Client: My target is a DUF1433 domain-containing protein from Carnobacterium, with this sequence: MNKDQEKKEQQKQLLEAQNEIAIYVVQNYKDVTQIDFDTPLYSKKTGSWSIDLEINQNPDDWLSIKFILEKNKTRIISTRYNQGDFSLKKELDSSNSLDKITVNYGGV

The starting binder is a nanobody: QLQLVESGGGLVQAGGSLRLSCTASGRPYLMGWFRQGPGKEREFVAVINFRYGDKYYVDSVKGRFTISRDNAKNTLYLQMNSLKSEDTAVYYCAAKQGINSDLLYWGKGTRVTVSS

The two are predicted to dock like this:
């Protein structure tokens, strides 16, 4: 596999990871209507990726997620959030989907 | 509108130190420093994510400059050590208020002159 093919495959994996993270967000927080992702960043130190996102166009409702790209899936390692000013309530609902929300993906 | 006010520039001898500050009128997402030397284009110096504090530097300042923030004061700092004549520039604070913002806000700049 040449360098151009490896880059395209990684870009696809990172877009799929953002989808999986978006599903995690809608299934764990109440009243999500929009998710905006920034560009994912790789850490050579830890061998993991991180991505920042904002919910419902509110800069105070941010999450930072660390993840690893595995074959055919994204493994979320940790989640940071704005403990002082985060307005959304955590509520697990595994039936929620992306069907009715807007997702703006970060560049890859 | 995010307003940015820089301070801390001045004249310093080579090998010396300066600390720049930039206060934002609201809570930022990213803040950073750019500089423009005589006859040069504006260049990136350093950036910090205000939410969790990750930092990035241009290679020419690594080990000499330290970017930091005080979230309670919406204030960005740049500690500049081991200054060289090529660090002479107008230093500009820049900020982004959220992921969804297309606008990069700029301060008016603060002048740093490093003499030999």
């Amino acid at each position: 596999m040449n360098k151009d093919q490896e880059k395209k495959e990684q870009q696809k994996q990172l877009l799929e990871a953002q989808n999986e993270i978006a599903i995690y967000v809608v299934q764990n927080y109440k009243d999500v209507t929009q998710i905006d992702f920034d560009t994912p960043l790789y850490s050579k130190k830890t061998g993991s990726w991180s991505i920042d996102l904002e919910i419902n166009q509110n800069p105070d409702d941010w999450l930072s997620i660390k993840f690893i790209l595995e074959k055919n899936k994204t493994r979320i390692i940790s989640t940071r959030y704005n403990q002082g000013d985060f307005s959304l309530k955590k509520e697990l609902d595994s039936s929620n989907s992306l069907d009715k929300i807007t997702v703006n993906y970060g560049g890859v | 509108q995010l307003q940015l006010v820089e301070s801390g520039g001045g004249l310093v001898q080579a090998g010396g130190s300066l600390r720049l500050s930039c206060t934002a009128s609201g809570r930022p997402y990213l803040m950073g420093w750019f500089r423009q030397g005589p006859g040069k284009e504006r260049e990136f110096v350093a950036v910090i994510n205000f939410r969790y504090g990750d930092k990035y530097y241009v290679d020419s300042v690594k080990g000499r400059f330290t970017i930091s923030r005080d979230n309670a004061k919406n204030t960005l700092y740049l500690q500049m050590n081991s200054l060289k004549s090529e660090d002479t520039a107008v230093y500009y604070c820049a900020a982004k208020q959220g992921i969804n913002s297309d606008l990069l806000y700029w301060g008016k700049g603060t002048r740093v002159t490093v003499s030999s």

How does it sit on the target?

Consultant: It has no reliable predicted placement, so its contacts are unknown. All the structures and rankings here are computed from modelled interfaces, and none is measured. Residues are numbered sequentially along each chain, without an antibody scheme. Each design is compared with the baseline, meaning the best so far.

Client: Take N49S in the nanobody. What does shortening that side chain do?

Consultant: Asn49 has no assignable partner, and the design ranks lower than the start. It also lacks a dependable pose. Serine remains polar but loses the amide, so reach or hydrogen-bonding geometry may matter here.

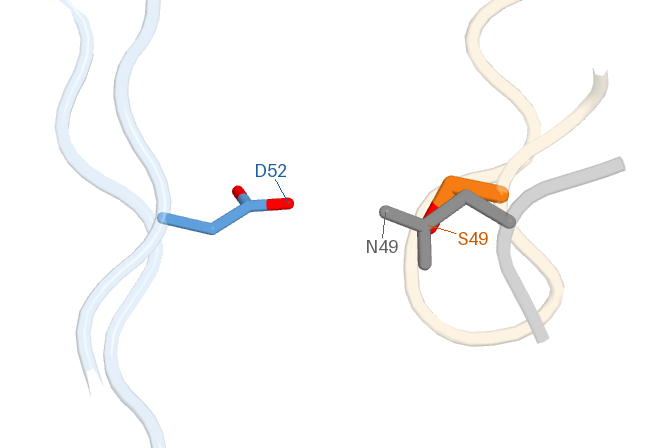
N49S is shown with target Asp52, with the old side chain in gray, the new one in orange and target residues in blue. Throughout, dashed lines are the polar contacts of just the one model drawn; the text counts only contacts that most of the models share.

Client: What about R51K?

Consultant: What the binder's Arg51 touches is uncertain. Lysine ranks lower, with the placement still unresolved. Both are positive, which suggests that charge alone cannot replace arginine's flat, hydrogen-bonding guanidinium group.

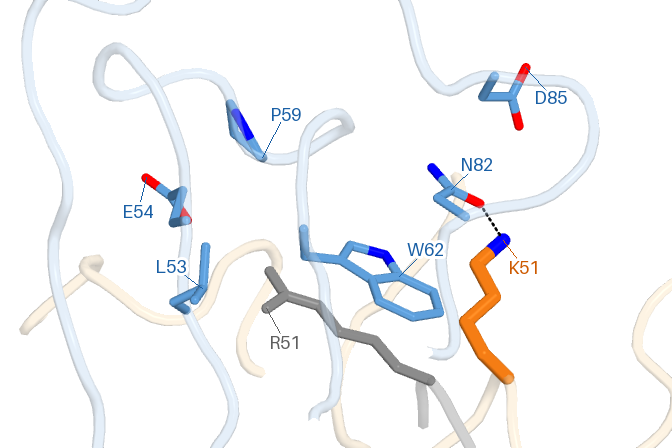
R51K is shown with target residues including Glu54, Pro59 and Trp62.

Client: And Y29L, in the first binding loop?

Consultant: Tyr29's contacts are unknown at this point. The substitution ranks lower and yields no trustworthy pose. Leucine keeps hydrophobic bulk but gives up the aromatic ring and hydroxyl, either of which could be useful.

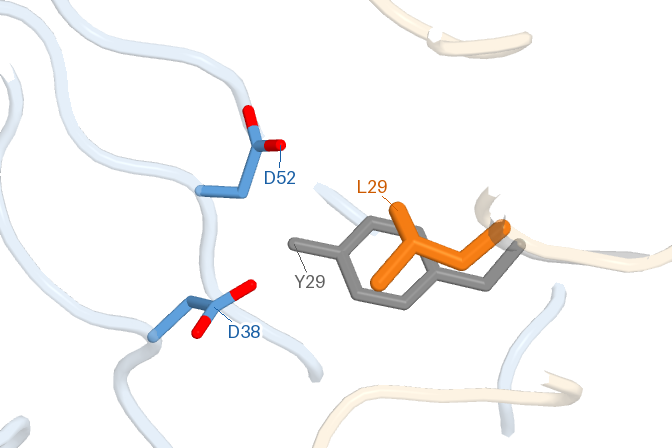
Y29L is shown with target Asp38 and Asp52.

Client: How do I99N and N100Q fare together in the third loop?

Consultant: Neither Ile99 nor Asn100 can be placed against the target. The pair ranks lower, and the new side chains cannot be placed either. One makes a hydrophobic position polar and the other lengthens an amide, but their effects are inseparable here.

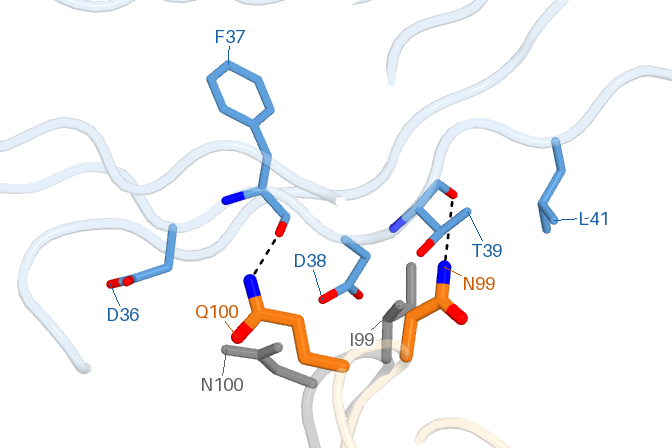
I99N and N100Q are shown with target Asp36, Phe37 and Asp38, with the old binder laid onto the new pose.

Client: Suppose the binder takes an aromatic ring, with R51Y.

Consultant: Against Arg51, whose partners remain undefined, tyrosine ranks lower. No clear pose emerges. A flat, neutral ring with a hydroxyl apparently does not supply what arginine offers.

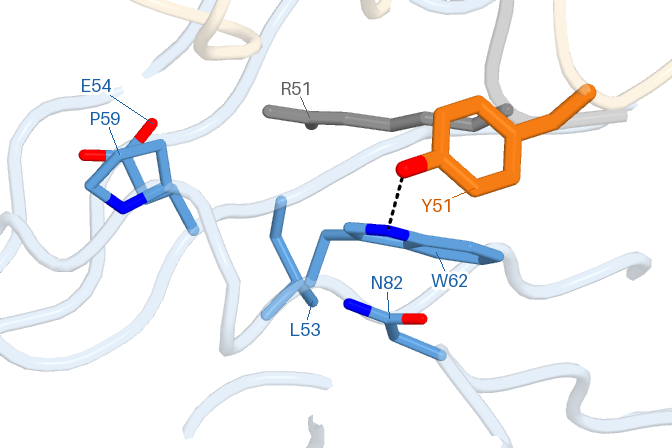
R51Y is shown with target Leu53, Glu54, Pro59, Trp62 and Asn82.

Client: What happens when R51K is combined with G98S?

Consultant: The binder's Arg51 and Gly98 have no established contacts, and the combination ranks below the baseline, again without a settled placement. Lysine alone also ranks lower, so this says little about serine.

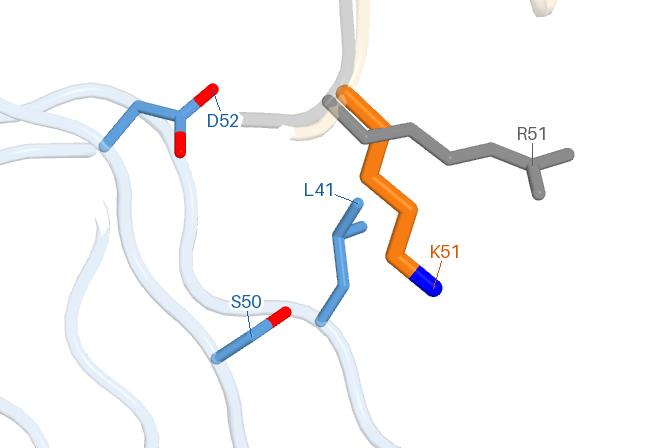
R51K is shown with target Leu41, Ser50 and Asp52, with the old binder laid onto the new pose.

Client: How about I99Y?

Consultant: Ile99's surroundings are unresolved, and this design ranks lower. Its pose is uncertain too. A large aromatic side chain may fit less well than a compact, branched one, though no contact demonstrates that.

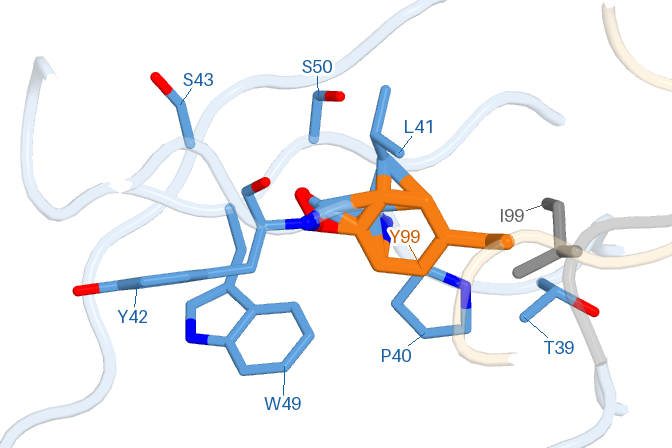
I99Y is shown with target Leu41, Tyr42 and Trp49, with the old binder laid onto the new pose.

Client: And R27Y together with Y29L?

Consultant: I cannot name partners for the binder's Arg27 or Tyr29. The design ranks lower and remains poorly placed. It removes a positive charge and shifts the loop's tyrosine, but Y29L is already unfavorable alone, so the part played by R27Y is unclear.

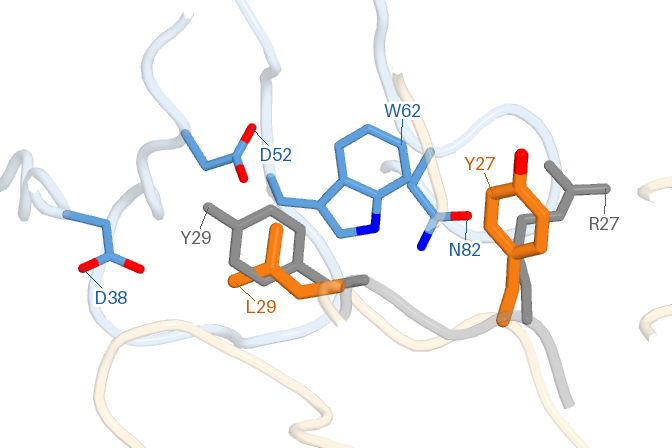
R27Y and Y29L are shown with target Asp38, Asp52, Trp62 and Asn82, with the old binder laid onto the new pose.

Client: What do G98S and I99L do as a pair?

Consultant: Gly98 and Ile99 have no dependable contacts to compare, and replacing them ranks lower. The complex stays ambiguous. Serine restricts the backbone more than glycine, while leucine moves the side chain's branch point, and either could alter the loop's shape.

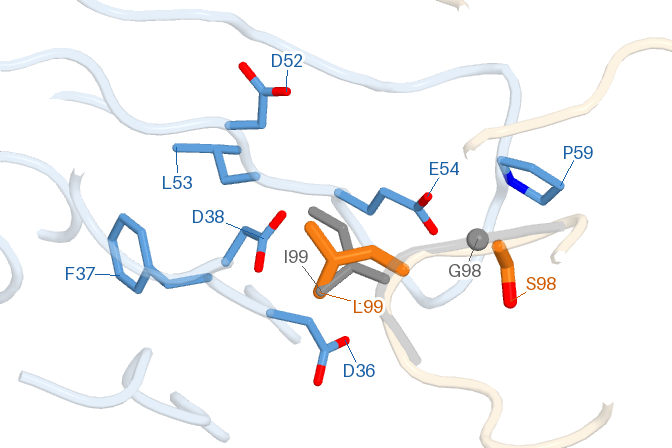
G98S and I99L are shown with target residues including Phe37, Leu53 and Glu54.

Client: What if the binder gains a charge through N49E?

Consultant: Asn49's partner is still undetermined. Glutamate ranks lower, with no convincing pose. Since both a shorter neutral residue and a longer acidic one fall behind, asparagine's size and neutral amide may suit this position.

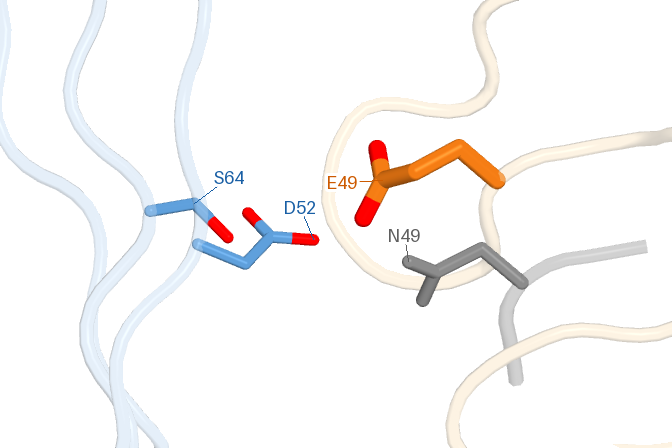
N49E is shown with target Asp52 and Ser64.

Client: How does Y29N with G98N compare?

Consultant: With no known contacts for the binder's Tyr29 or Gly98, I can give only the ranking, which is lower. Neither asparagine has a reliable position. Losing the ring or glycine's flexibility could contribute.

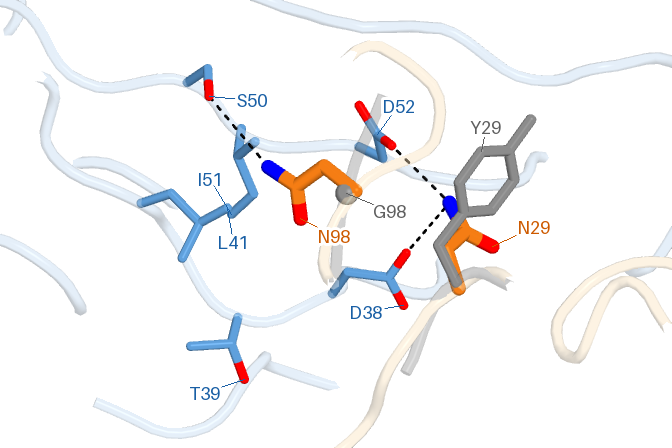
Y29N and G98N are shown with target Asp38, Leu41 and Asp52, with the old binder laid onto the new pose.

Client: And I99P?

Consultant: Ile99 again has no defined partners. Proline ranks lower, leaving the starting design as the baseline. There is no firm pose to explain this, but proline constrains the backbone and removes its NH hydrogen-bond donor, which might matter in this loop.

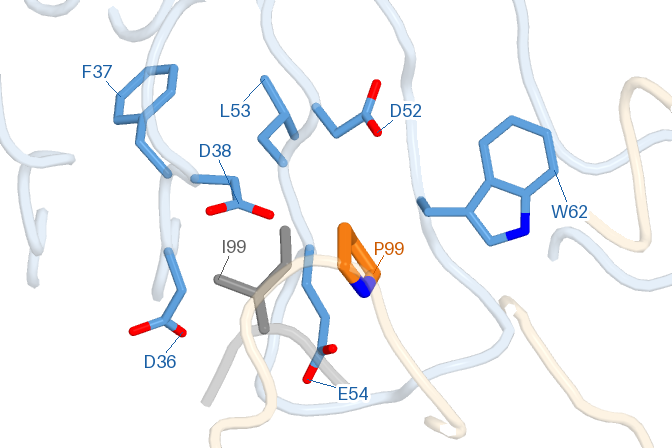
I99P is shown with target residues including Asp36, Asp52, Leu53 and Glu54.

Client: What about R27S with Y56V?

Consultant: Neither Arg27 in the binder's first loop nor Tyr56 just past its second has assignable contacts. This design ranks far higher and becomes the baseline, carrying both substitutions forward.

The nanobody now has a credible predicted pose, yet neither Ser27 nor Val56 touches the target consistently, so their contacts do not explain the gain. A smaller side chain might relieve crowding or let a loop settle differently. Because the substitutions arrive together, neither gets the credit alone.

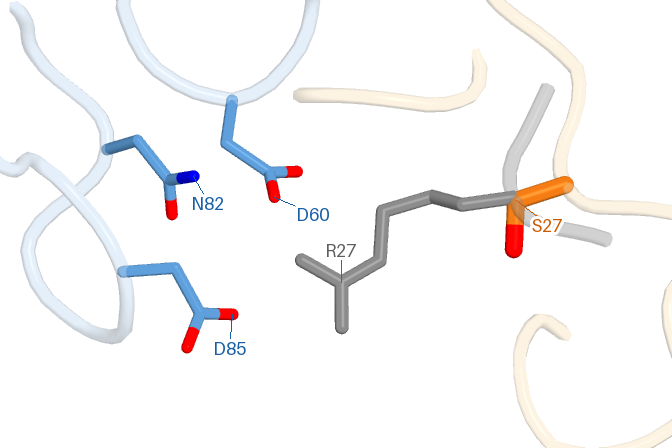
R27S is shown with target Asp60, Asn82 and Asp85.

Client: What does Y52T do in the second loop?

Consultant: In the baseline, the binder's Tyr52 hydrogen-bonds to target Asp52 and Ser64. It also rests against both, and against target Trp62 and Arg80, all on strands. Threonine ranks higher, so Y52T joins the baseline.

Thr52 keeps only the contact with target Arg80, adding a backbone hydrogen bond to it. The smaller residue may let the loop lie more comfortably against the strands. A side chain with many contacts is not necessarily the best fit.

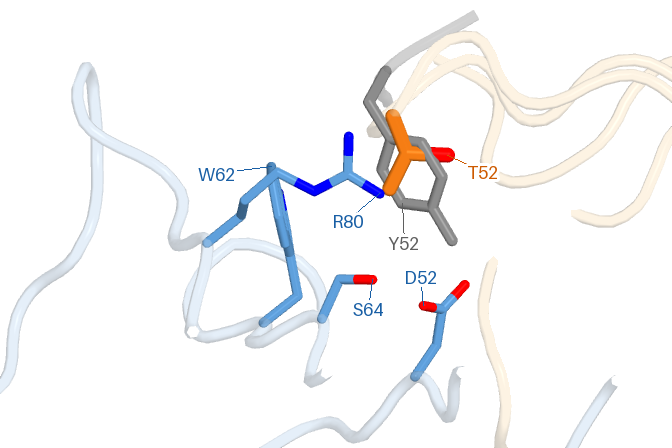
Y52T is shown with target Asp52, Trp62, Ser64 and Arg80.

Client: How do R51F and I99H fare together?

Consultant: The binder's Arg51 forms a salt bridge with target Glu54, lies against that residue and Trp62, and hydrogen-bonds to the backbone of target Pro59. The binder's Ile99 nestles among target Asp36, Asp38, Asp52, Leu53 and Glu54, with a backbone hydrogen bond to Glu54.

The design ranks far lower, and the baseline stands. The model can no longer place the nanobody reliably. Phenylalanine cannot make arginine's salt bridge or side-chain hydrogen bonds, and histidine puts a polar ring where a branched hydrocarbon fits. Either or both could account for the drop.

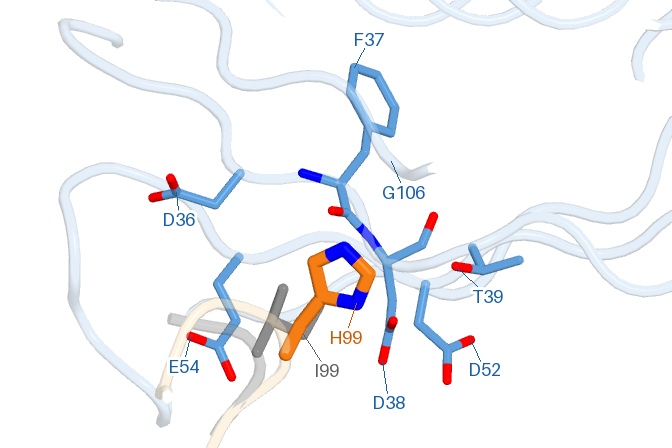
I99H is shown with target Asp36, Asp38, Asp52 and Glu54, with the variant laid onto the earlier design's pose.

Client: And S27R with D102G?

Consultant: Neither Ser27 nor Asp102 of the binder makes a lasting target contact. The pair ranks higher, and both substitutions are kept.

The restored Arg27 forms salt bridges with Asp60 and Asp85 in the target's loops. Gly102 has no consistent partner, and the binder's Thr52 loses its backbone hydrogen bond to target Arg80. The new salt bridges plausibly help, but so might removing a negative charge from a binder facing an acidic surface. This design does not separate the two.

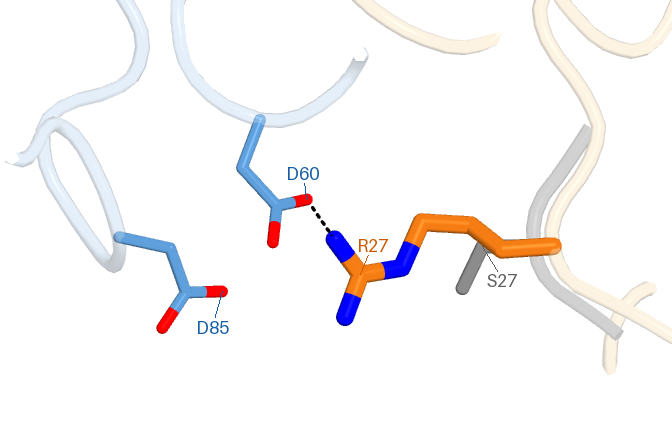
S27R is shown with target Asp60 and Asp85.

Client: Which design comes out best overall?

Consultant: That one, with this sequence: QLQLVESGGGLVQAGGSLRLSCTASGRPYLMGWFRQGPGKEREFVAVINFRTGDKVYVDSVKGRFTISRDNAKNTLYLQMNSLKSEDTAVYYCAAKQGINSGLLYWGKGTRVTVSS

It ranks far higher than the start and has a confidently predicted interface. Its net substitutions are Y52T, Y56V and D102G. Binder position 27 is arginine again, so this design does not need serine there to hold its modelled pose.

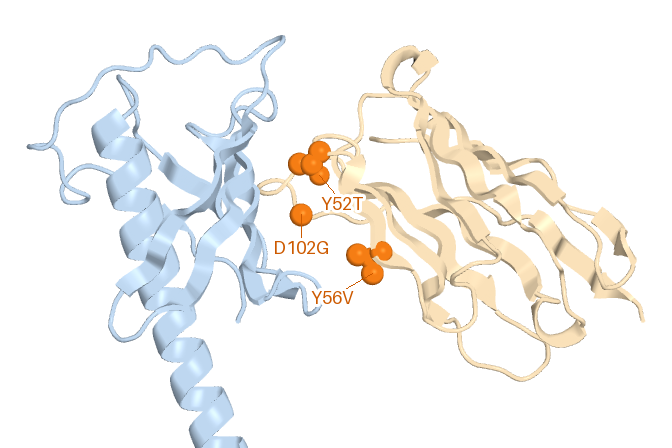
The final complex is shown with the target in pale blue, the binder in pale orange and side chains that differ from the start as orange spheres.

Client: So what does this target want from a binder?

Consultant: The predictions favor positive charges and hydrogen-bond donors spread across its acidic strands and neighboring loops. The binder's Arg27 pairs with target Asp60 and Asp85, and its Lys96 with target Asp38. Binder position 51 favors arginine, which combines a salt bridge to target Glu54 with packing against target Trp62. One pairing reverses the charges, as binder Asp54 meets target Arg80.

Neutral polar groups fill out the interface. The binder's Tyr29 hydrogen-bonds to target Asp38 and Asp52, its Asn49 to target Asp52, and its Asn100 to target Asp36. That suggests why the substitutions at binder position 49 rank lower: serine may fall short of the aspartate, while glutamate would be repelled.

Binder position 99 favors isoleucine, which lies across target Asp36 to Asp38 and Asp52 to Glu54 while making a backbone hydrogen bond. Tyrosine and proline each rank lower there, as do paired substitutions containing asparagine, leucine or histidine.

The predictions also favor a small threonine over tyrosine at binder position 52, and accommodate Val56 and Gly102, although neither is tested alone. They argue against replacing the binder's Tyr29, Asn49, Arg51 or Ile99, even with a substitution as mild as R51K.